The target is an HTH marR-type domain-containing protein.

Target sequence: MMSVEQKHHPEEWFFLHNFDIDKVFSTIQRADYLILYYIKMQAEQHPDSKVYLADLAAVMGLKVTELSKAVEKLQDKGFVAWKTDREAGRTYVELSSKAVELMAEERAFMQRCYARLRAELGDEELHRAVSTMQSVTAILKDEREHSGV

Starting binder sequence: SSSSDEDDEDFLQFLKFLGENFFISILKVLDLFSSPPPKNEDEKKEYDKKLDKALDKMEAIYKFFKVLLDGDFDSPENKKIIFKFLKVIFKN

The predicted pose of the binder on its target:
Amino acid sequence: MMSVEQKHHPEEWFFLHNFDIDKVFSTIQRADYLILYYIKMQAEQHPDSKVYLADLAAVMGLKVTELSKAVEKLQDKGFVAWKTDREAGRTYVELSSKAVELMAEERAFMQRCYARLRAELGDEELHRAVSTMQSVTAILKDEREHSGV
Amino acid sequence: SSSSDEDDEDFLQFLKFLGENFFISILKVLDLFSSPPPKNEDEKKEYDKKLDKALDKMEAIYKFFKVLLDGDFDSPENKKIIFKFLKVIFKN
């Protein structure tokens, strides 16, 4: 019988399992989900400042009213907290602890993917595969330059 | 069945998703190259937009694989690559 104390179980992969685009986005618009990563980036780039709603809207190229609707939905789903900075007279947003924890588990999954890829294929095979994808992309970009005029 | 088997299946689905999107984007570029050339400024803008979208997706995917091979998900440069990848995947 497995111990319940092993809380690092399959539910920790929910965020990455829902990384399956078709499954995850049946309930969340892609633009709403992207807002979480904008909040994370703003907080990391400006650690001594709150992520004010107006500044976030400007960075994302959205109207404040559009962002407000999406933030409200994310708060209802438990991903963000929408708060007031009374000294500044401005509203700001924070990632919930649930969102932070899920993002940490996503990073851990990516680290295991990295370890598994290296263990199964080795560095030379993996770098060759990525180099091939890069070359294909470059060839098509170069062909685009020649397809004009 | 162990928990590592579920991680393996999720990992394979993730790789399949990335590979399919990279391949589909190649097909979209090739289809655009085989289409009649744009005849006016409006058609050229739409043509370029479709090409940009497909090529940006290809680039975001292979650069994301580079982040996986680096194994460093905390560096500022790799965080930017991850963020751009998510923007490309999550935009219409």
């Amino acid at each position: 019988m497995m111990s319940v104390e092993q809380k690092h179980h399959p539910e920790e992969w929910f965020f990455l399992h829902n990384f399956d685009i078709d499954k995850v986005f049946s309930t969340i618009q892609r633009a709403d989900y992207l807002i979480l990563y904008y909040i994370k980036m703003q907080a990391e780039q400006h650690p001594d400042s709150k992520v004010y709603l107006a500044d976030l809207a400007a960075v994302m190229g959205l109207k404040v009213t559009e962002l407000s609707k999406a933030v409200e939905k994310l708060q209802d789903k438990g991903f963000v907290a929408w708060k007031t900075d009374r000294e500044a007279g401005r509203t700001y947003v924070e990632l919930s602890s649930k969102a932070v924890e899920l993002m940490a588990e996503e990073r851990a999954f990516m680290q295991r993917c990295y370890a598994r890829l290296r263990a199964e294929l080795g560095d030379e095979e993996l770098h060759r595969a990525v180099s091939t994808m890069q070359s294909v992309t470059a060839i098509l970009k170069d062909e685009r330059e020649h397809s004009g005029v | 069945s162990s928990s590592s088997d579920e991680d393996d299946e999720d990992f394979l689905q993730f790789l399949k998703f990335l590979g399919e999107n990279f391949f589909i984007s190649i097909l979209k570029v090739l289809d655009l190259f085989s289409s009649p050339p744009p005849k006016n400024e409006d058609e050229k803008k739409e043509y370029d937009k479709k090409l940009d979208k497909a090529l940006d997706k290809m680039e975001a995917i292979y650069k994301f694989f580079k982040v996986l091979l680096d194994g460093d998900f905390d560096s500022p440069e790799n965080k930017k690559i991850i963020f751009k990848f998510l923007k490309v995947i999550f935009k219409n």

None of these binders was made or assayed, so every structure and binding effect described here is a prediction.

## Trial 1: D10Q

One would expect D10Q to bind about as tightly as the starting design. Aspartate and glutamine at this helix 1 position both lay against the target's F109, suggesting that the contact did not need a charge. The starting sequence remained the working design.

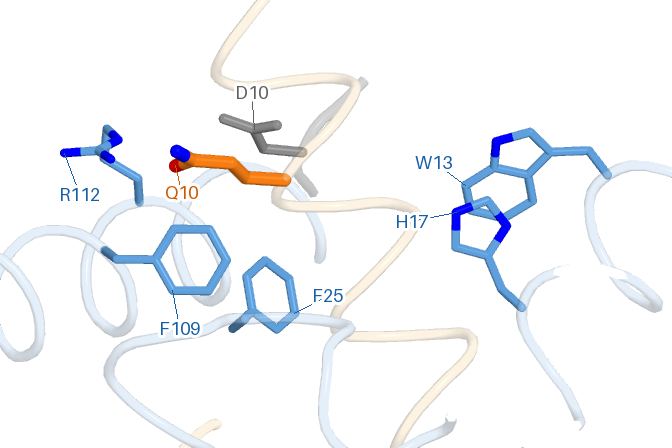
D10Q near the target's F109 and R112, with the old side chain in gray, the new one in orange and target residues in blue. Throughout, dashed lines are the polar contacts of just the one model drawn; the text follows the consensus of the predictions, so the two can differ.

## Trial 2: D74T

With D74T, the binder was predicted to bind less readily. D74, in the loop between helices 2 and 3, had formed a salt bridge with the target's R107, which neutral threonine cannot do. The variant could not be placed on the target reliably, so its contacts were uncertain, and it was dropped.

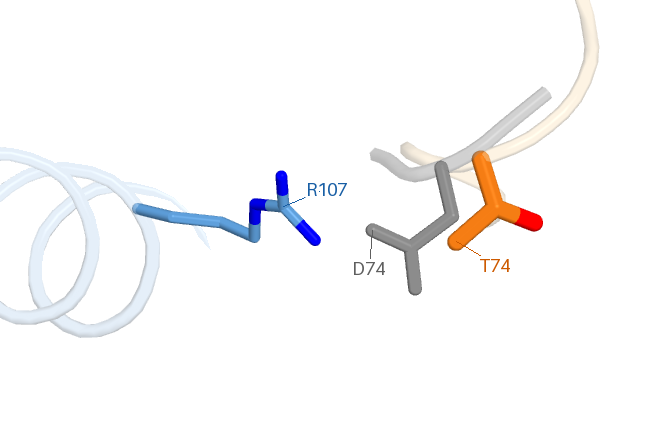
D74T beside the target's R107.

## Trial 3: D74G

For D74G, binding was expected to decrease relative to the working design. Again the modelled complex was too uncertain to interpret. Threonine and glycine differ in bulk and flexibility but both lack a charge, so losing the bridge to the target's R107 was the likeliest shared cause. D74 stayed.

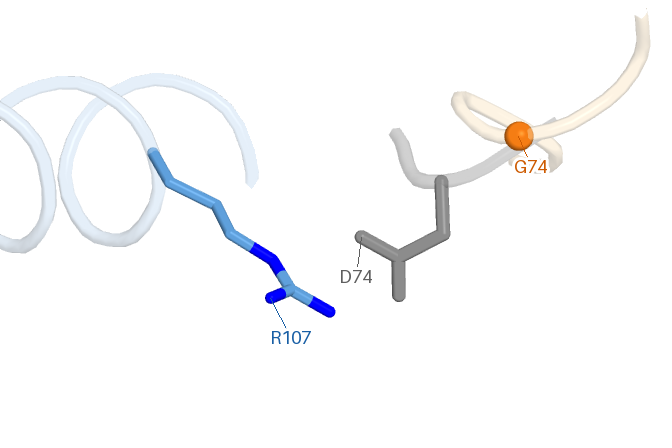
D74G beside the target's R107.

## Trial 4: Y62M

The Y62M variant was predicted to bind more weakly and was set aside. In helix 2, tyrosine had covered the target's M133, Q134 and T137. Methionine no longer reached T137, and the binder's F65 lost the target's V130. A broad ring probably covered this stretch of helix better than a narrow, flexible chain.

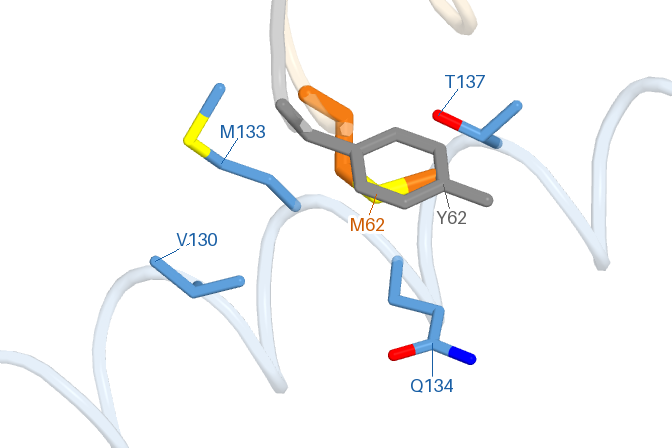
Y62M with the target's V130, M133, Q134 and T137.

## Trial 5: L68M

Carrying L68M, the binder bound much as before in the prediction. This helix 2 side chain moved from the target's M110 to C113 and Y114. One hydrophobic contact apparently compensated for another, and the working design kept leucine.

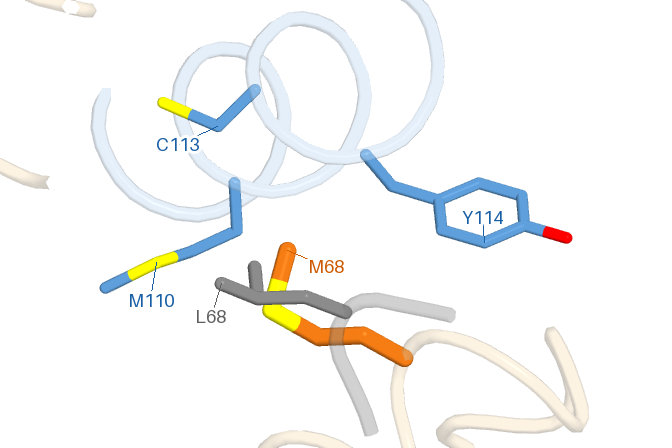
L68M among the target's M110, C113 and Y114.

## Trial 6: D8F

With D8F in place, binding was expected to increase greatly. The helix 1 aspartate had formed a salt bridge with the target's R116, whereas phenylalanine nestled against C113, R116 and L117. The binder's D5 took over the bridge, and its F11 gained the target's M110, although a few packing contacts elsewhere disappeared.

The gain plausibly came from covering a nonpolar patch while a neighbor still paired with the arginine. This variant became the working design.

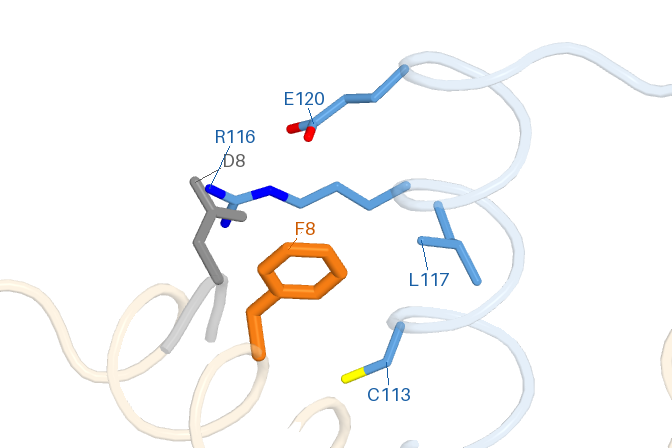
D8F with the target's C113, R116, L117 and E120.

## Trial 7: I82P

One would expect I82P to bind far more weakly than the working design. In helix 3, isoleucine had rested on the target's Y37, while proline made no lasting contact. The binder shifted on the target, and despite some new contacts, its F14, F65 and K66 lost their interactions with the target's M110, V130 and Q134, respectively. Proline lacks a backbone amide hydrogen and probably distorted the helix. It was not kept.

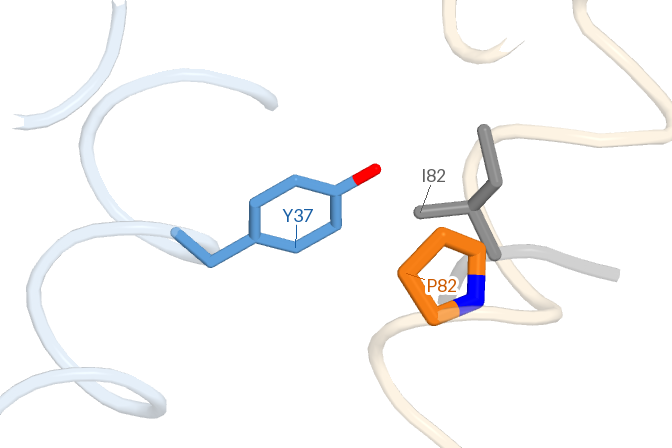
I82P beside the target's Y37.

## Trial 8: L12Y

The binder bearing L12Y was predicted to bind less readily and was not adopted. This helix 1 leucine had only grazed the target's L117, and tyrosine found no consistent partner. So small a change in contacts did not clearly explain the decline.

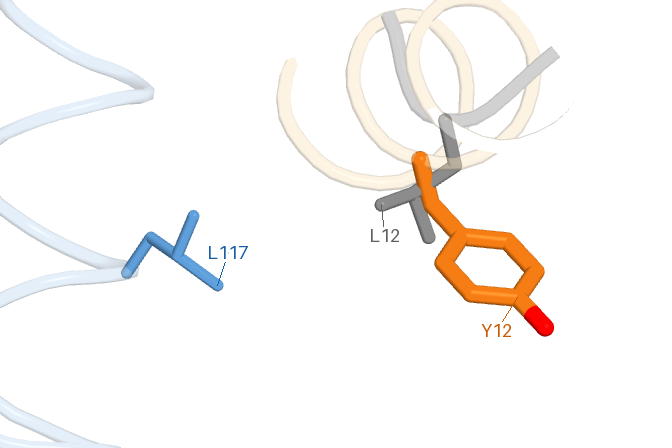
L12Y near the target's L117.

## Trial 9: F11H

For F11H, predicted binding fell relative to the working design. In helix 1, F11 had sat among the target's F109, M110, C113, Y114 and L117. Histidine kept F109 and C113 and picked up R112, but gave up the rest. The binder's F14 and L15 gained some packing, while its D5 lost the bridge to the target's R116 and its F8 lost C113. The smaller, polar ring seemed poorly suited to this hydrophobic site, and F11 stayed.

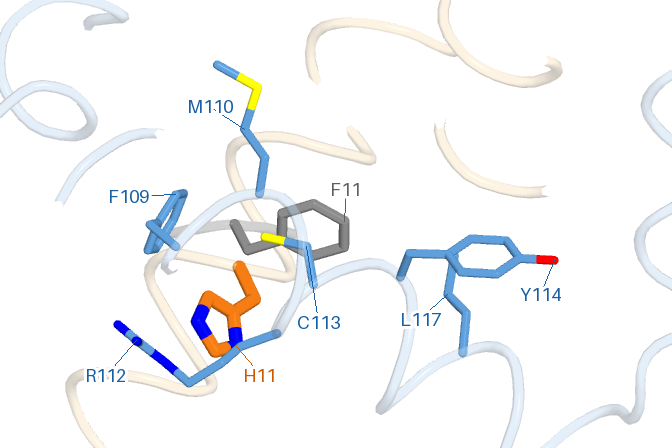
F11H with the target's F109, M110, R112, C113, Y114 and L117.

## Trial 10: F11Y

The F11Y variant was expected to bind far more weakly and was also discarded. Tyrosine lay against the target's C113, R116 and L117 and hydrogen-bonded to the L117 backbone, but left F109, M110 and Y114. As with histidine, the binder's D5 bridge and the F8 contact with the target's C113 disappeared. Both results suggested that a polar group on this ring unsettled the surrounding packing, at a cost that a new hydrogen bond did not repay.

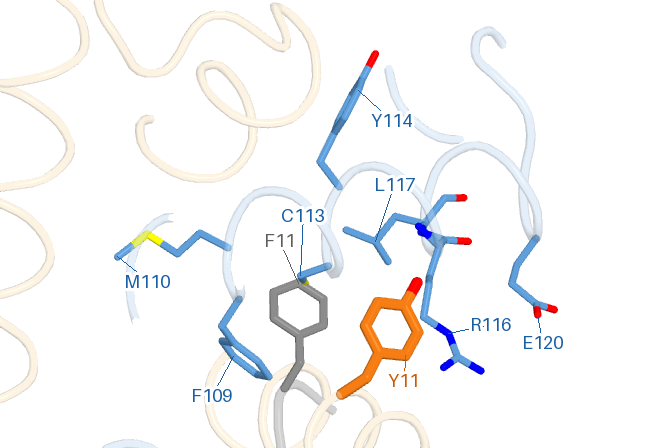
F11Y with the target's F109, M110, C113, Y114, R116, L117 and E120.

## Trial 11: S4K

With S4K, the binder was predicted to bind about as readily as before. Serine and lysine at the start of helix 1 both merely brushed the target's R116, so the added charge probably sat too far out to matter. The working design was unchanged.

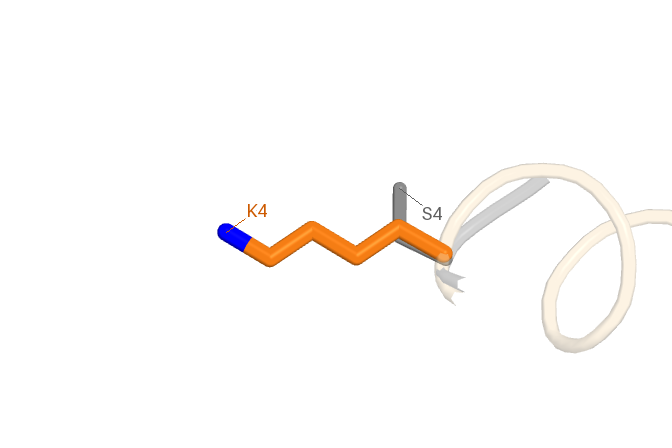
S4K, with no target residue close enough to be drawn.

## Trial 12: I26M

Once I26M was introduced, binding was expected to decrease. In helix 1, isoleucine had touched the target's V136 and L140, but methionine held only V136. The binder's M58 also lost V136, although its L55 regained L140. The branched, less flexible isoleucine probably fitted this surface better, and it was retained.

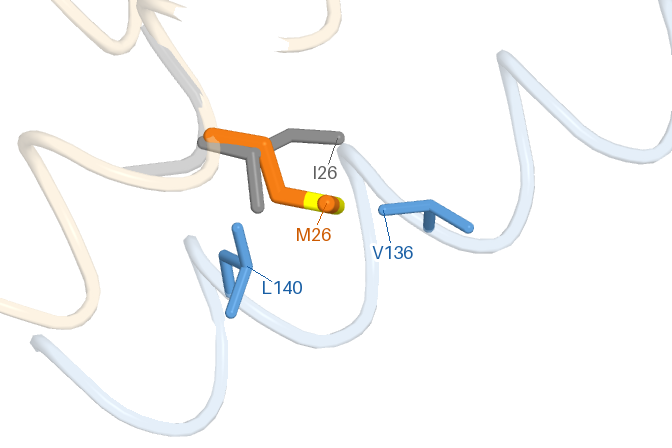
I26M with the target's V136 and L140.

## Trial 13: D7I

One would expect D7I to bind more weakly than the working design. Isoleucine preserved this helix 1 position's contact with the target's F109 but gave up the salt bridge to R112. Unlike at position 8, the hydrophobic replacement reached no new partners, which likely left the loss uncompensated. D7 stayed.

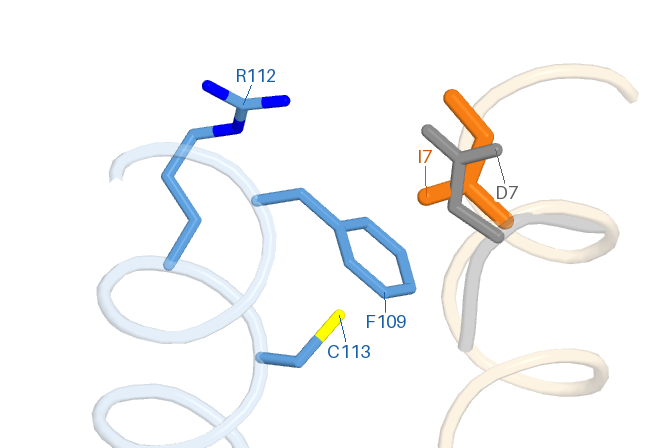
D7I with the target's F109, R112 and C113.

## Trial 14: D5E

Carrying D5E, the binder showed about the same predicted binding. Glutamate maintained the salt bridge from helix 1 to the target's R116, suggesting that either acid could reach the long, flexible arginine. The working design kept aspartate.

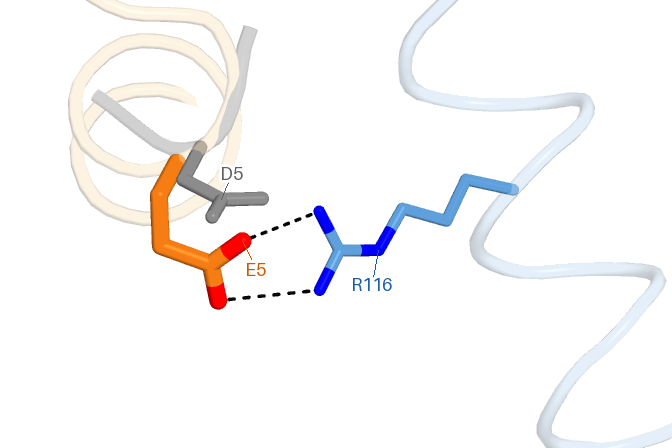
D5E beside the target's R116.

## Trial 15: K79E

With K79E in place, binding was expected to increase. In helix 3, lysine had bridged to the target's E44 while sitting near the like-charged K40. Glutamate reversed this, pairing with K40 and lying close to E44. Elsewhere, the binder's F14 gained the target's F19, and its E20 gained packing and a hydrogen bond with the target's H17.

Since each charge met both attraction and repulsion, the local contacts alone did not explain the gain, and the new helix 1 contacts may have contributed. The mutation joined D8F in the working design.

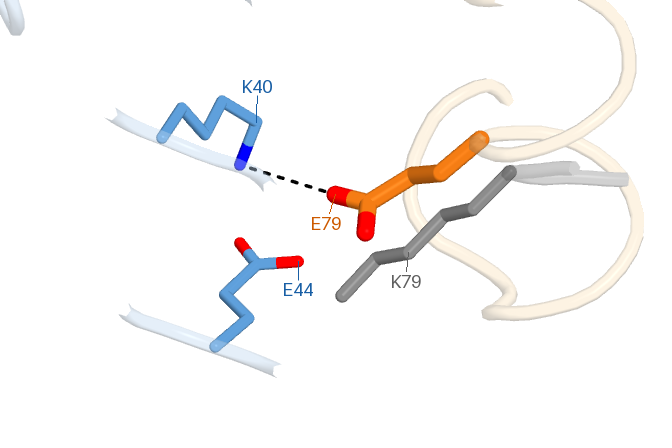
K79E with the target's K40 and E44.

## Trial 16: S3V

The S3V variant was predicted to bind about as tightly as the working design and was not carried forward. Serine, in the N-terminal tail, had no stable contact, while valine touched the target's R112 and C113 and made a backbone hydrogen bond to R116. Helix 1 lost interactions with the target's H17, F19 and I21, which may have cancelled those gains.

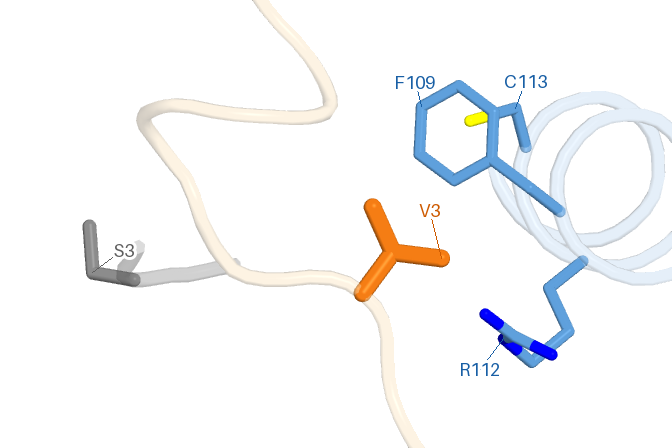
S3V near the target's F109, R112 and C113, with the old binder overlaid on the new pose.

## Trial 17: L86N

With L86N, the binder was predicted to bind far less readily. In helix 3, leucine had pressed against the target's Y33 and Y37, whereas asparagine only skimmed L34 and Y37. Helix 1 also lost contacts with the target's H17 and F19. A short, polar amide was probably a poor cover for this aromatic surface and may have weakened the helix. L86 stayed.

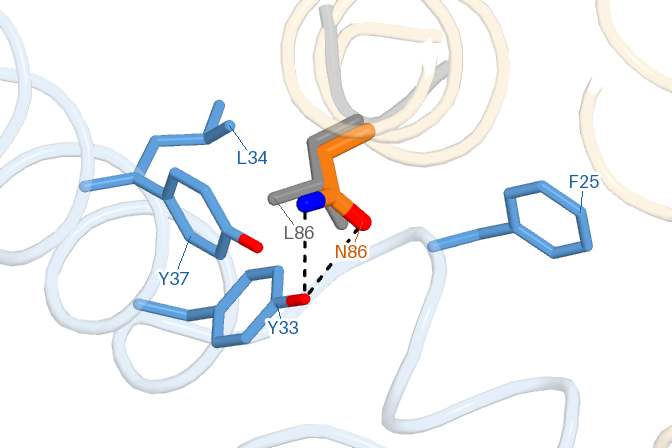
L86N with the target's F25, Y33, L34 and Y37.

## The final design

The best design combined D8F and K79E. It was predicted to bind far more tightly than the starting sequence, and its interface was modelled with confidence.

Final binder sequence: SSSSDEDFEDFLQFLKFLGENFFISILKVLDLFSSPPPKNEDEKKEYDKKLDKALDKMEAIYKFFKVLLDGDFDSPENEKIIFKFLKVIFKN

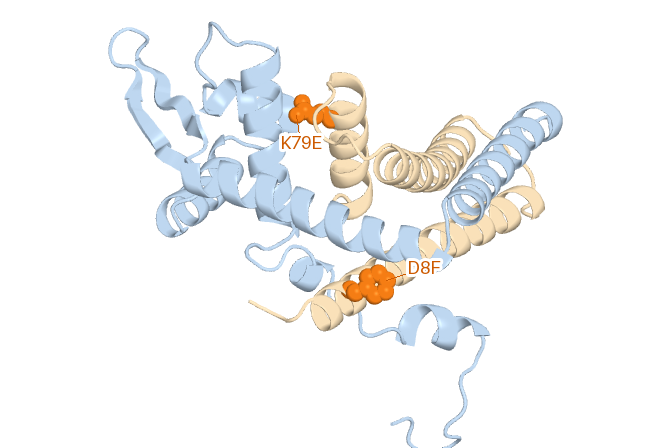
The final complex, with the target in pale blue, the binder in pale orange and the side chains changed from the start as orange spheres.

## What this target wants from a binder

The predictions favored nonpolar coverage of several target surfaces. Around the target's M110, C113, Y114 and L117, phenylalanine was preferred at binder positions 8 and 11. Along the target's M133 to L140, the binder's broad Y62 and branched I26 each did better than methionine. At the target's Y33 and Y37, the binder's I82 and L86 supplied hydrophobic packing, probably needing an intact helix 3.

Around these surfaces, the predictions favored acids facing the target's basic residues: binder D7 with R112, D74 with R107 and, for less clear reasons, E79 with K40. Either acid at binder position 5 served R116. The binder's D48 and D52 also bridged to the target's R144, and its E59 to K141, but these were never varied. Binder positions 3, 4, 10 and 68 tolerated the one substitution tried at each.

The predictions argued most strongly against tyrosine at binder position 11, proline at 82 and asparagine at 86. They also disfavored histidine at 11, tyrosine at 12 and removing the acid at 7 or 74. Giving up a salt bridge for a hydrophobic side chain paid off only where the new residue found additional surface and a neighbor took over the bridge.